User: What is the target?

Expert: It is FK506-binding protein 1B from Penicillium, of a family of prolyl isomerases. The site is a pocket lined with aromatic side chains and bordered by loops.

User: The binder is a nanobody, numbered sequentially along its chain.

Target: MGVERKIITRGTGASPASGDKVSIHYTGWIHDPKKANKGFQGKQFDSSRSPGRGPLNVQIGVGQVIKGWDEGVLQMSVGEKSNLTITPDYAYGDKAAGKIPAGSTLIFEVELLKIN

Starting binder: QVQLQESGGGLVQAGGSLRLSCAASGTSISFLRPGWYRQAPGKEREFVAAISRDGSTNYADSVKGRFTISRDNAKNTVYLQMNSLKPEDTAVYYCAVEYDSPVVVRKPIYWGQGTQVTVSS

Here is the predicted structure of the unmutated complex.
């Protein structure tokens, strides 16, 4: 419960500590139980890989991002690409957030590019 | 270095209108989420309006129907059209910019210097 991490590509570098600034590429979808053959990826709501965008630079482990990211990314290593499945209580709970309906489980494909 | 320059503030009679502008330099706002905050004397700074990359807008309840946020990406500028102004709208208005990412829950990363709006009765 909370955040489940499944490694897609293993990292070769260090793992971040709480308070570290990290650079991350990601894509996020609403979890859709009907789409098991697509990794449960429903409607895409955001991506750092969109044209004209670049990596997201944030401080991890300090509440700058949703809780599922704070916990999930702290376990990753530099170079790692992983899926994070995040239950609502580790995301936005029962409140809607833009394109994300209330009570949504989220799936992110996350790549940890570097620790600054 | 990123700079946000507000303009268009001033003194206006109740029921009147003002248009605020915020010109950004040192960064492109086209993939960011610019917005406006305000701070009245003795009160905390409060959210007014923001416009996301996809054009969707968000407004504080106190200004819905009276204020309109827009932007011109070619001019790297965001606007706040303020109509039907009330004395309660008197405040310093700040341009602000944040990441256009739902995973980031923290406040804007860049702030302007502020422009005074005074609404007289």
């Amino acid at each position: 419960m909370g955040v489940e991490r499944k490694i897609i590509t293993r990292g070769t570098g260090a793992s971040p500590a709480s308070g570290d600034k990290v650079s991350i590429h990601y894509t996020g979808w609403i979890h859709d139980p009907k789409k098991a053959n697509k990794g449960f990826q429903g409607k895409q709501f955001d991506s750092s890989r969109s044209p004209g965008r670049g990596p997201l630079n944030v401080q991890i482990g300090v509440g700058q991002v949703i809780k599922g990211w704070d916990e999930g990314v702290l376990q990753m290593s530099v170079g790692e690409k992983s899926n994070l499945t995040i239950t609502p209580d580790y995301a936005y709970g029962d409140k809607a957030a833009g394109k994300i309906p209330a009570g949504s489980t989220l799936i992110f494909e996350v790549e940890l590019l570097k620790i600054n | 270095q990123v700079q946000l320059q507000e303009s268009g503030g001033g003194l206006v009679q109740a029921g009147g209108s003002l248009r605020l502008s915020c010109a950004a330099s040192g960064t492109s706002i086209s993939f960011l989420r610019p917005g406006w905050y305000r701070q009245a004397p003795g009160k905390e700074r409060e959210f007014v309006a923001a416009i996301s990359r996809d054009g969707s807008t968000n407004y504080a309840d106190s200004v819905k129907g009276r204020f309109t946020i827009s932007r011109d990406n070619a001019k790297n500028t965001v606007y706040l059209q303020m109509n039907s102004l009330k004395p309660e709208d008197t405040a310093v208005y700040y341009c602000a910019v944040e990441y256009d990412s739902p995973v980031v829950v923290r406040k804007p990363i860049y702030w302007g210097q502020g422009t005074q709006v005074t609404v007289s009765s």

How do they meet?

Expert: All structures and outcomes here are computed, and none is confirmed by experiment. The binder's CDR3 reaches target W69 and F108 and pairs with the backbone at target Q64 and I66, while CDR1 meets the loop around target R53. Edited positions are always the binder's, and the residues they touch are the target's.

User: The first trial changes F to Y at position 31 in CDR1 and P to T at position 108 in CDR3. What happens?

Expert: F31 rests against G52 and R53, while binder P108 makes no stable contact. The pair ranks far better and becomes the incumbent. Y31 lies against Y26, R53, P55 and L56 and hydrogen-bonds to the G54 backbone. T108 stays clear, so tyrosine is the likelier cause, though neither edit is isolated.

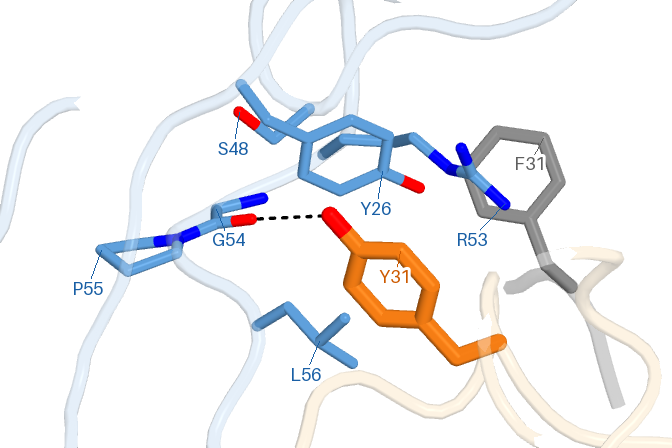
F to Y at position 31 near target G54 and L56, with the old binder laid onto the new pose, the old side chain gray, the new orange and target residues blue. Throughout, dashed lines are the polar contacts of just the one model drawn; only those that persist from model to model count as bonds in the text.

User: What about S to G at position 30, S to G at 101, V to Y at 103 and R to S at 106?

Expert: S30 bonds to target R53, S101 grazes Y26 and D46, V103 sits against Y26, V65, W69 and F108, and R106 holds V62 and Q64. The set is predicted to be very damaging. No reliable pose emerges, so blame cannot be assigned.

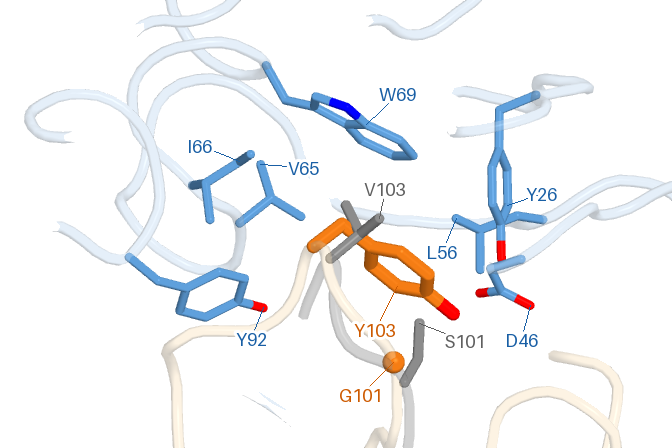
V to Y at position 103 and S to G at 101, near target Y26 and W69.

User: And Y to N at position 31, Y to D at 99, V to A at 103 and Y to S at 110?

Expert: Y31 and V103 make the contacts just described, Y99 bonds to the N57 backbone, and Y110 brushes Q64. This ranks far worse. N31 adds hydrogen bonds, but D99 loses N57, and A103 packs only on W69. Lost nonpolar surface may outweigh the new bonds.

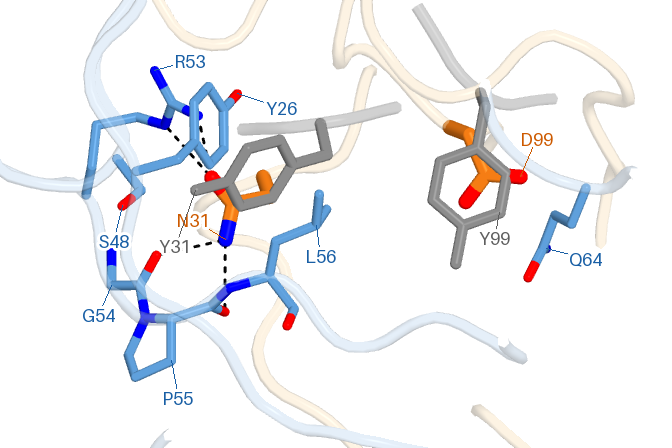
Y to N at position 31 and Y to D at 99, near target P55 and L56.

User: Next is S to Q at position 30 with V to Q at 105.

Expert: S30 bonds to target R53; V105 pairs with the Q64 backbone and leans on V65 and I66. The prediction is strongly harmful, with no dependable pose. Polar glutamine may suit that nonpolar patch poorly, but either edit could be responsible.

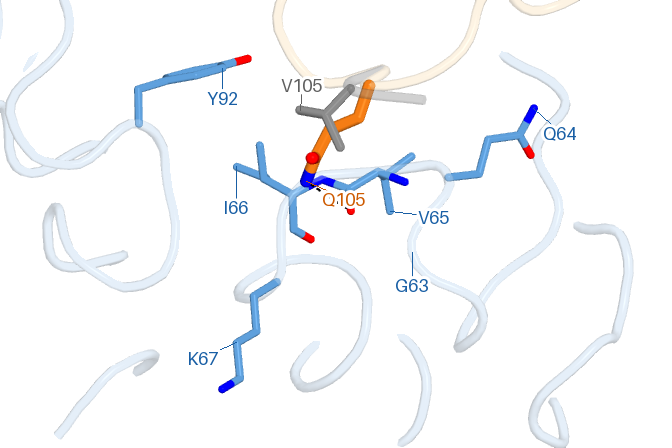
V to Q at position 105, near target V65 and I66.

User: How about S to T at position 28, Y to N at 31, Y to L at 99 and T to P at 108?

Expert: S28 and T108 have no lasting contacts, Y31 covers the loop around G54, and Y99 bonds to N57. The variant ranks much worse and cannot be placed confidently. Losing both tyrosines is a possible cause.

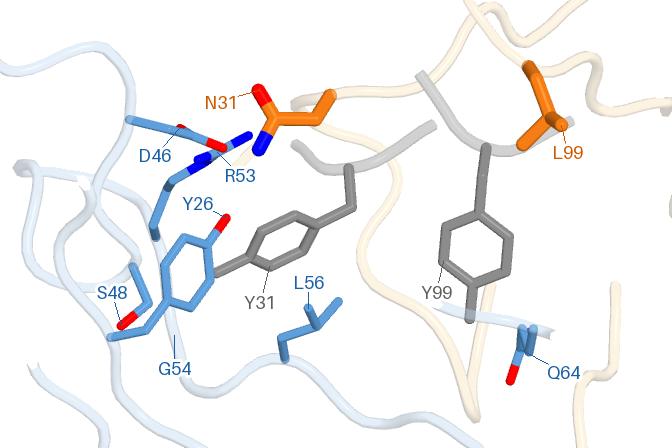
Y to N at position 31 and Y to L at 99, laid onto the earlier pose near target G54 and L56.

User: What does Y to N at position 99 do alone?

Expert: Y99 hydrogen-bonds to the N57 backbone. Replacing it is predicted to be very damaging. The shorter N99 makes no stable contact, so that bond may matter in this incumbent.

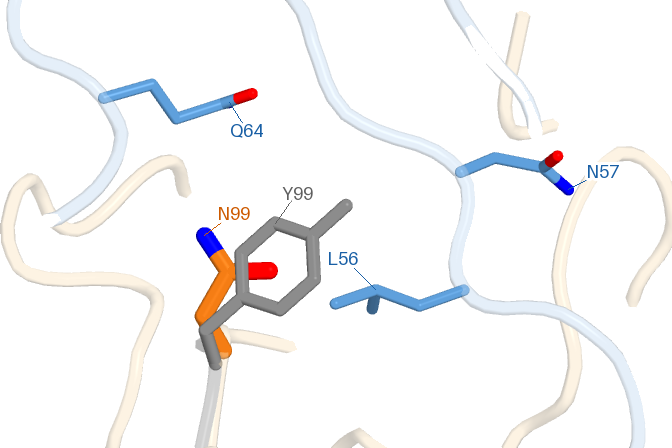
Y to N at position 99, near target L56 and N57.

User: And R to Q at position 53, in CDR2?

Expert: Binder R53 forms a salt bridge with target D46 but also presses against the like-charged target R53. The edit is predicted to be harmless, though no gain, so the incumbent stays. Q53 only grazes target R53; the lost attraction and lost repulsion may cancel.

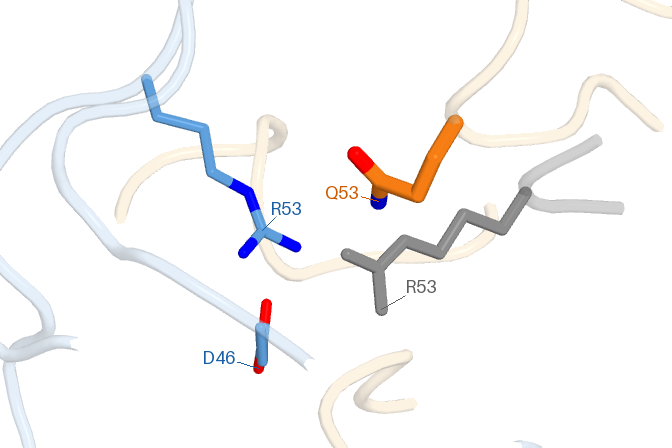
R to Q at position 53, near target D46 and R53.

User: Consider Y to D at position 31, R to V at 53, V to F at 103 and R to Y at 106.

Expert: The old residues touch the G54 loop, D46, the aromatic pocket and Q64, respectively. Together the edits rank far worse. Without a credible pose, contacts cannot explain why.

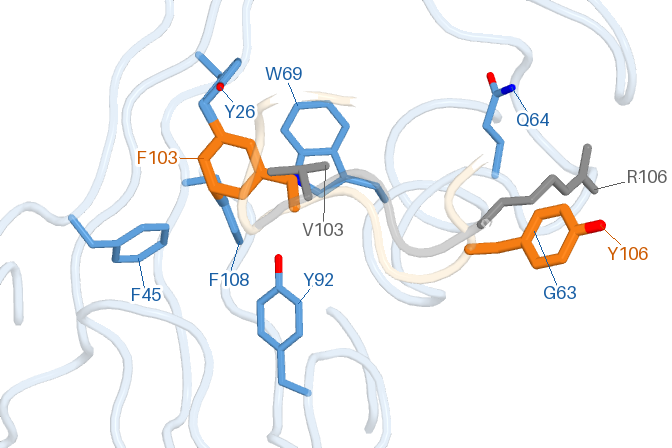
V to F at position 103 and R to Y at 106, near target W69 and Q64.

User: What about Y to H at position 31?

Expert: Y31 lies against Y26, R53, P55 and L56 and bonds to G54. Histidine is predicted to be advantageous and is carried forward. It keeps the G54 bond and packs against S48 and L56, while binder S30 and N73 gain bonds to the G54 and G52 backbones. A smaller polar ring may let this loop sit closer.

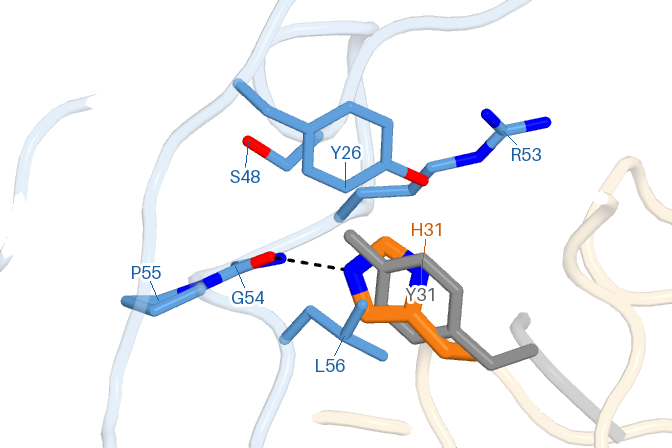
Y to H at position 31, near target S48, G54 and L56.

User: Then V to L at position 103 with V to W at 104?

Expert: V103 contacts W69 and F108, with backbone bonds to I66 and Y92; V104 skims V58, Q64 and V65. The pair is predicted to be very harmful. No trustworthy pose results, perhaps because the added bulk crowds the site.

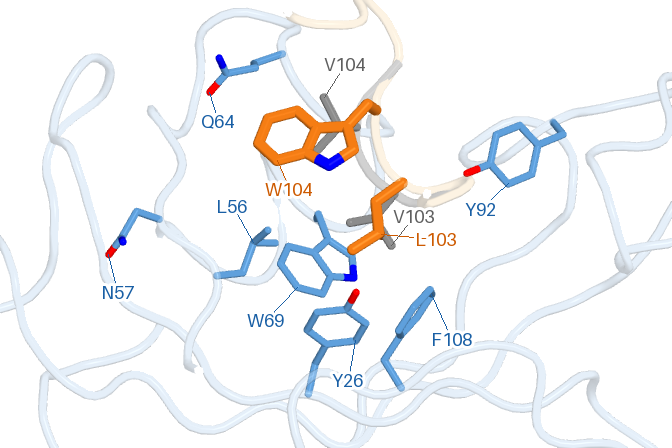
V to L at position 103 and V to W at 104, near target W69 and Q64.

User: And L to Y at position 32 with Y to N at 99?

Expert: L32 has no stable contact, while Y99 touches L56 and bonds to N57. The pair is predicted to be tolerated, ranking about level, and is not kept. Neither new residue holds the target. Binder H31 or Y32 may offset the earlier cost of N99, but the contacts do not show how.

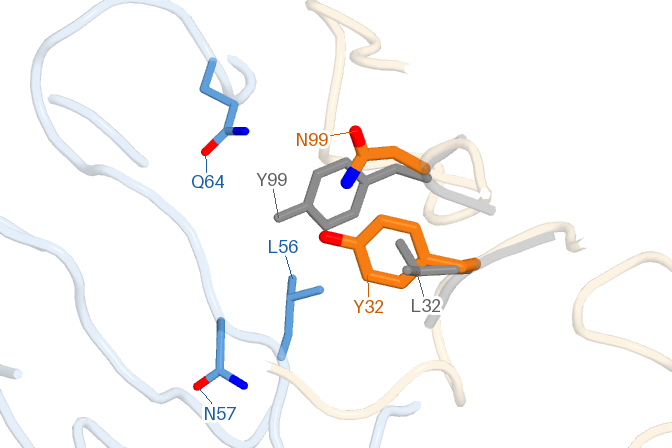
Y to N at position 99 and L to Y at 32, with target L56 and N57.

User: What follows from S to F at position 101?

Expert: S101 hydrogen-bonds to Y26. Phenylalanine ranks far worse. It touches Y26, D46, L56 and W69, but cannot make that bond, and binder R53 and R106 lose packing. The ring probably displaces its neighbours.

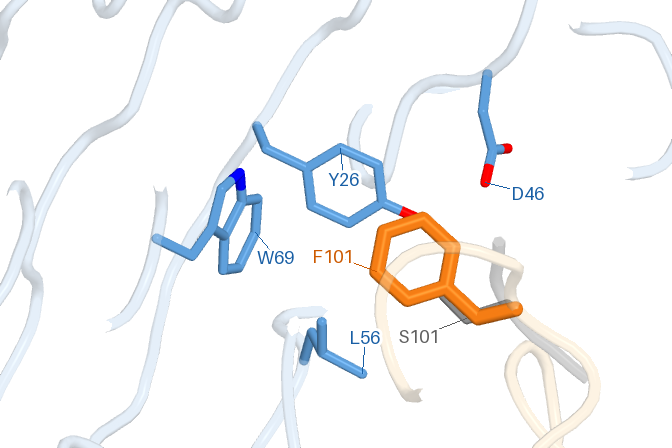
S to F at position 101, near target Y26, D46 and W69.

User: And R to L at position 106?

Expert: R106 bonds to the V62 backbone, and both pairs with and rests on Q64. The ranking is about unchanged, so the incumbent remains. L106 keeps both Q64 contacts, suggesting that the charge and V62 bond are dispensable.

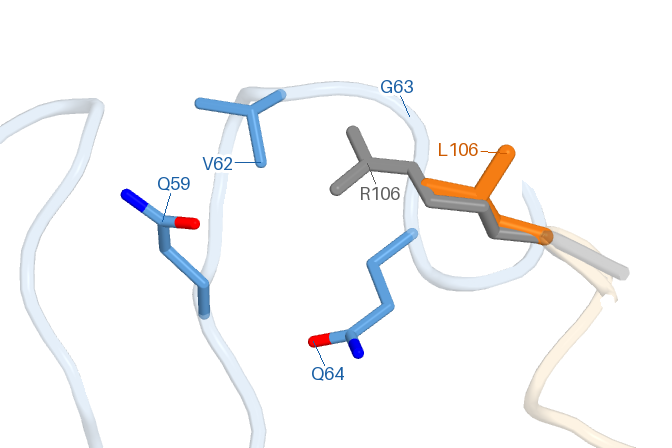
R to L at position 106, near target V62 and Q64.

User: Take S to D at position 30, L to Y at 32, P to A at 34 and Y to N at 99.

Expert: S30 touches target R53 and bonds to G54, L32 and P34 lack stable contacts, and Y99 meets L56 and N57. The set is predicted to be helpful, and all four edits join the incumbent. D30 keeps serine's contacts, N99 grazes L56, and binder S101 now packs on L56. Aspartate may complement target R53, though A34 could also contribute.

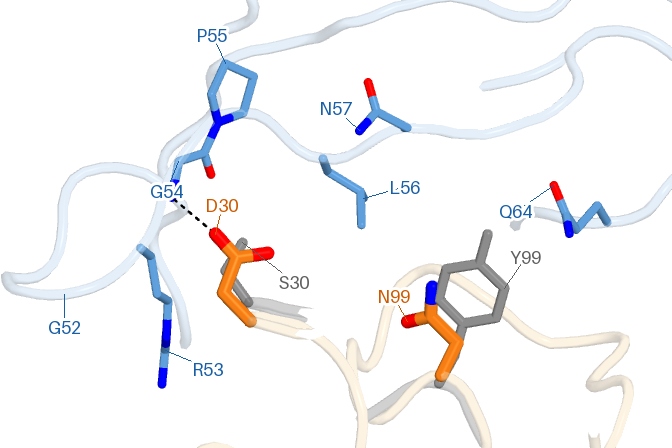
S to D at position 30 and Y to N at 99, near target R53 and L56.

User: What about D to K at position 30?

Expert: D30 rests on target R53 and bonds to G54. Lysine is predicted to be highly damaging. It only brushes G52 and R53, and binder H31 loses S48 and L56. Repulsion from the target's arginine is a likely reason.

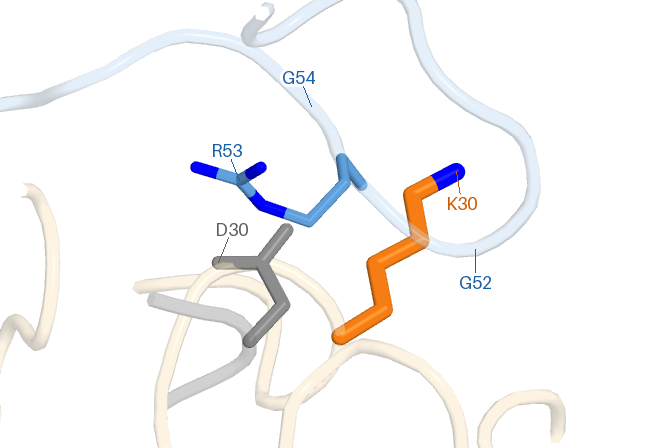
D to K at position 30, near target R53 and G54.

User: And V to Y at position 103 alone?

Expert: V103 contacts W69 and F108 and bonds to I66 and Y92. Tyrosine ranks much worse. It keeps those contacts and adds hydrogen bonds to Y26 and D46, but binder S101 and P102 lose their packing on L56 and D46. Its bulk may unseat CDR3.

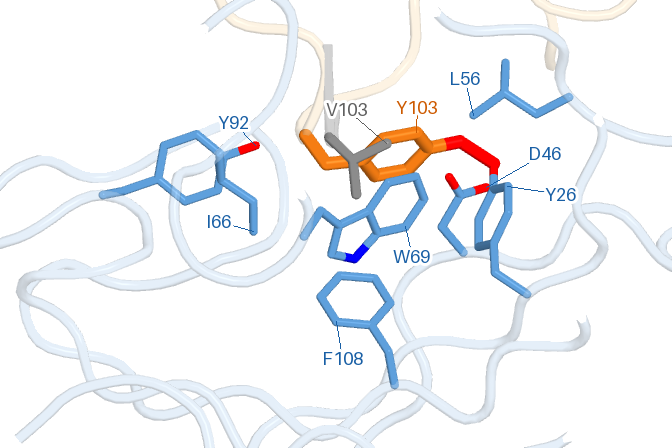
V to Y at position 103, near target Y26, D46 and W69.

User: How do S to A at position 101, V to G at 103, V to I at 105 and R to K at 106 fare?

Expert: The old residues touch L56, the aromatic pocket, V65 and the V62 to Q64 loop, respectively. The set is predicted to be strongly harmful. A101, I105 and K106 keep much of their packing, but G103 loses W69 and F108, and binder P102 loses its Y92 bond. The emptied pocket is a plausible, unisolated cause.

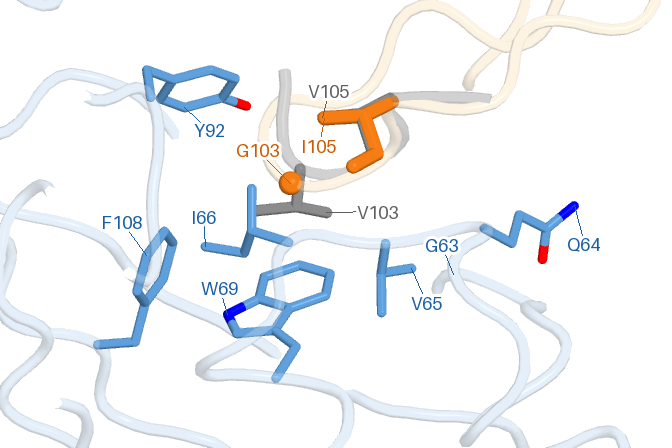
V to G at position 103 and V to I at 105, near target W69 and V65.

User: Which design is best overall, and what does this target want?

Expert: The best carries D30, H31, Y32, A34, N99 and T108. It ranks far better than the start, with a confidently predicted interface.

Final binder: QVQLQESGGGLVQAGGSLRLSCAASGTSIDHYRAGWYRQAPGKEREFVAAISRDGSTNYADSVKGRFTISRDNAKNTVYLQMNSLKPEDTAVYYCAVENDSPVVVRKTIYWGQGTQVTVSS

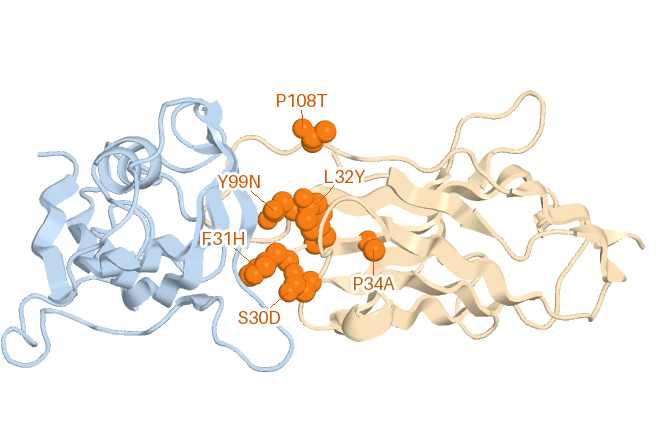
The final complex, with the target pale blue, the binder pale orange and changed side chains as orange spheres.

The predictions favor valine at binder position 103, against target W69 and F108; every variant with a larger or smaller residue there ranks far worse. They favor a small residue at 101 and backbone pairing from 103, 105 and 106 to target I66 and Q64, with valine retained at 105. In CDR1 they favor histidine at 31 and aspartate or serine at 30, both positions bonding to target G54. Binder positions 53 and 106 accept some change, and 99 depends on context. The predictions discourage positive charge at 30 and aromatic bulk at 101 or 103, even when it adds contacts.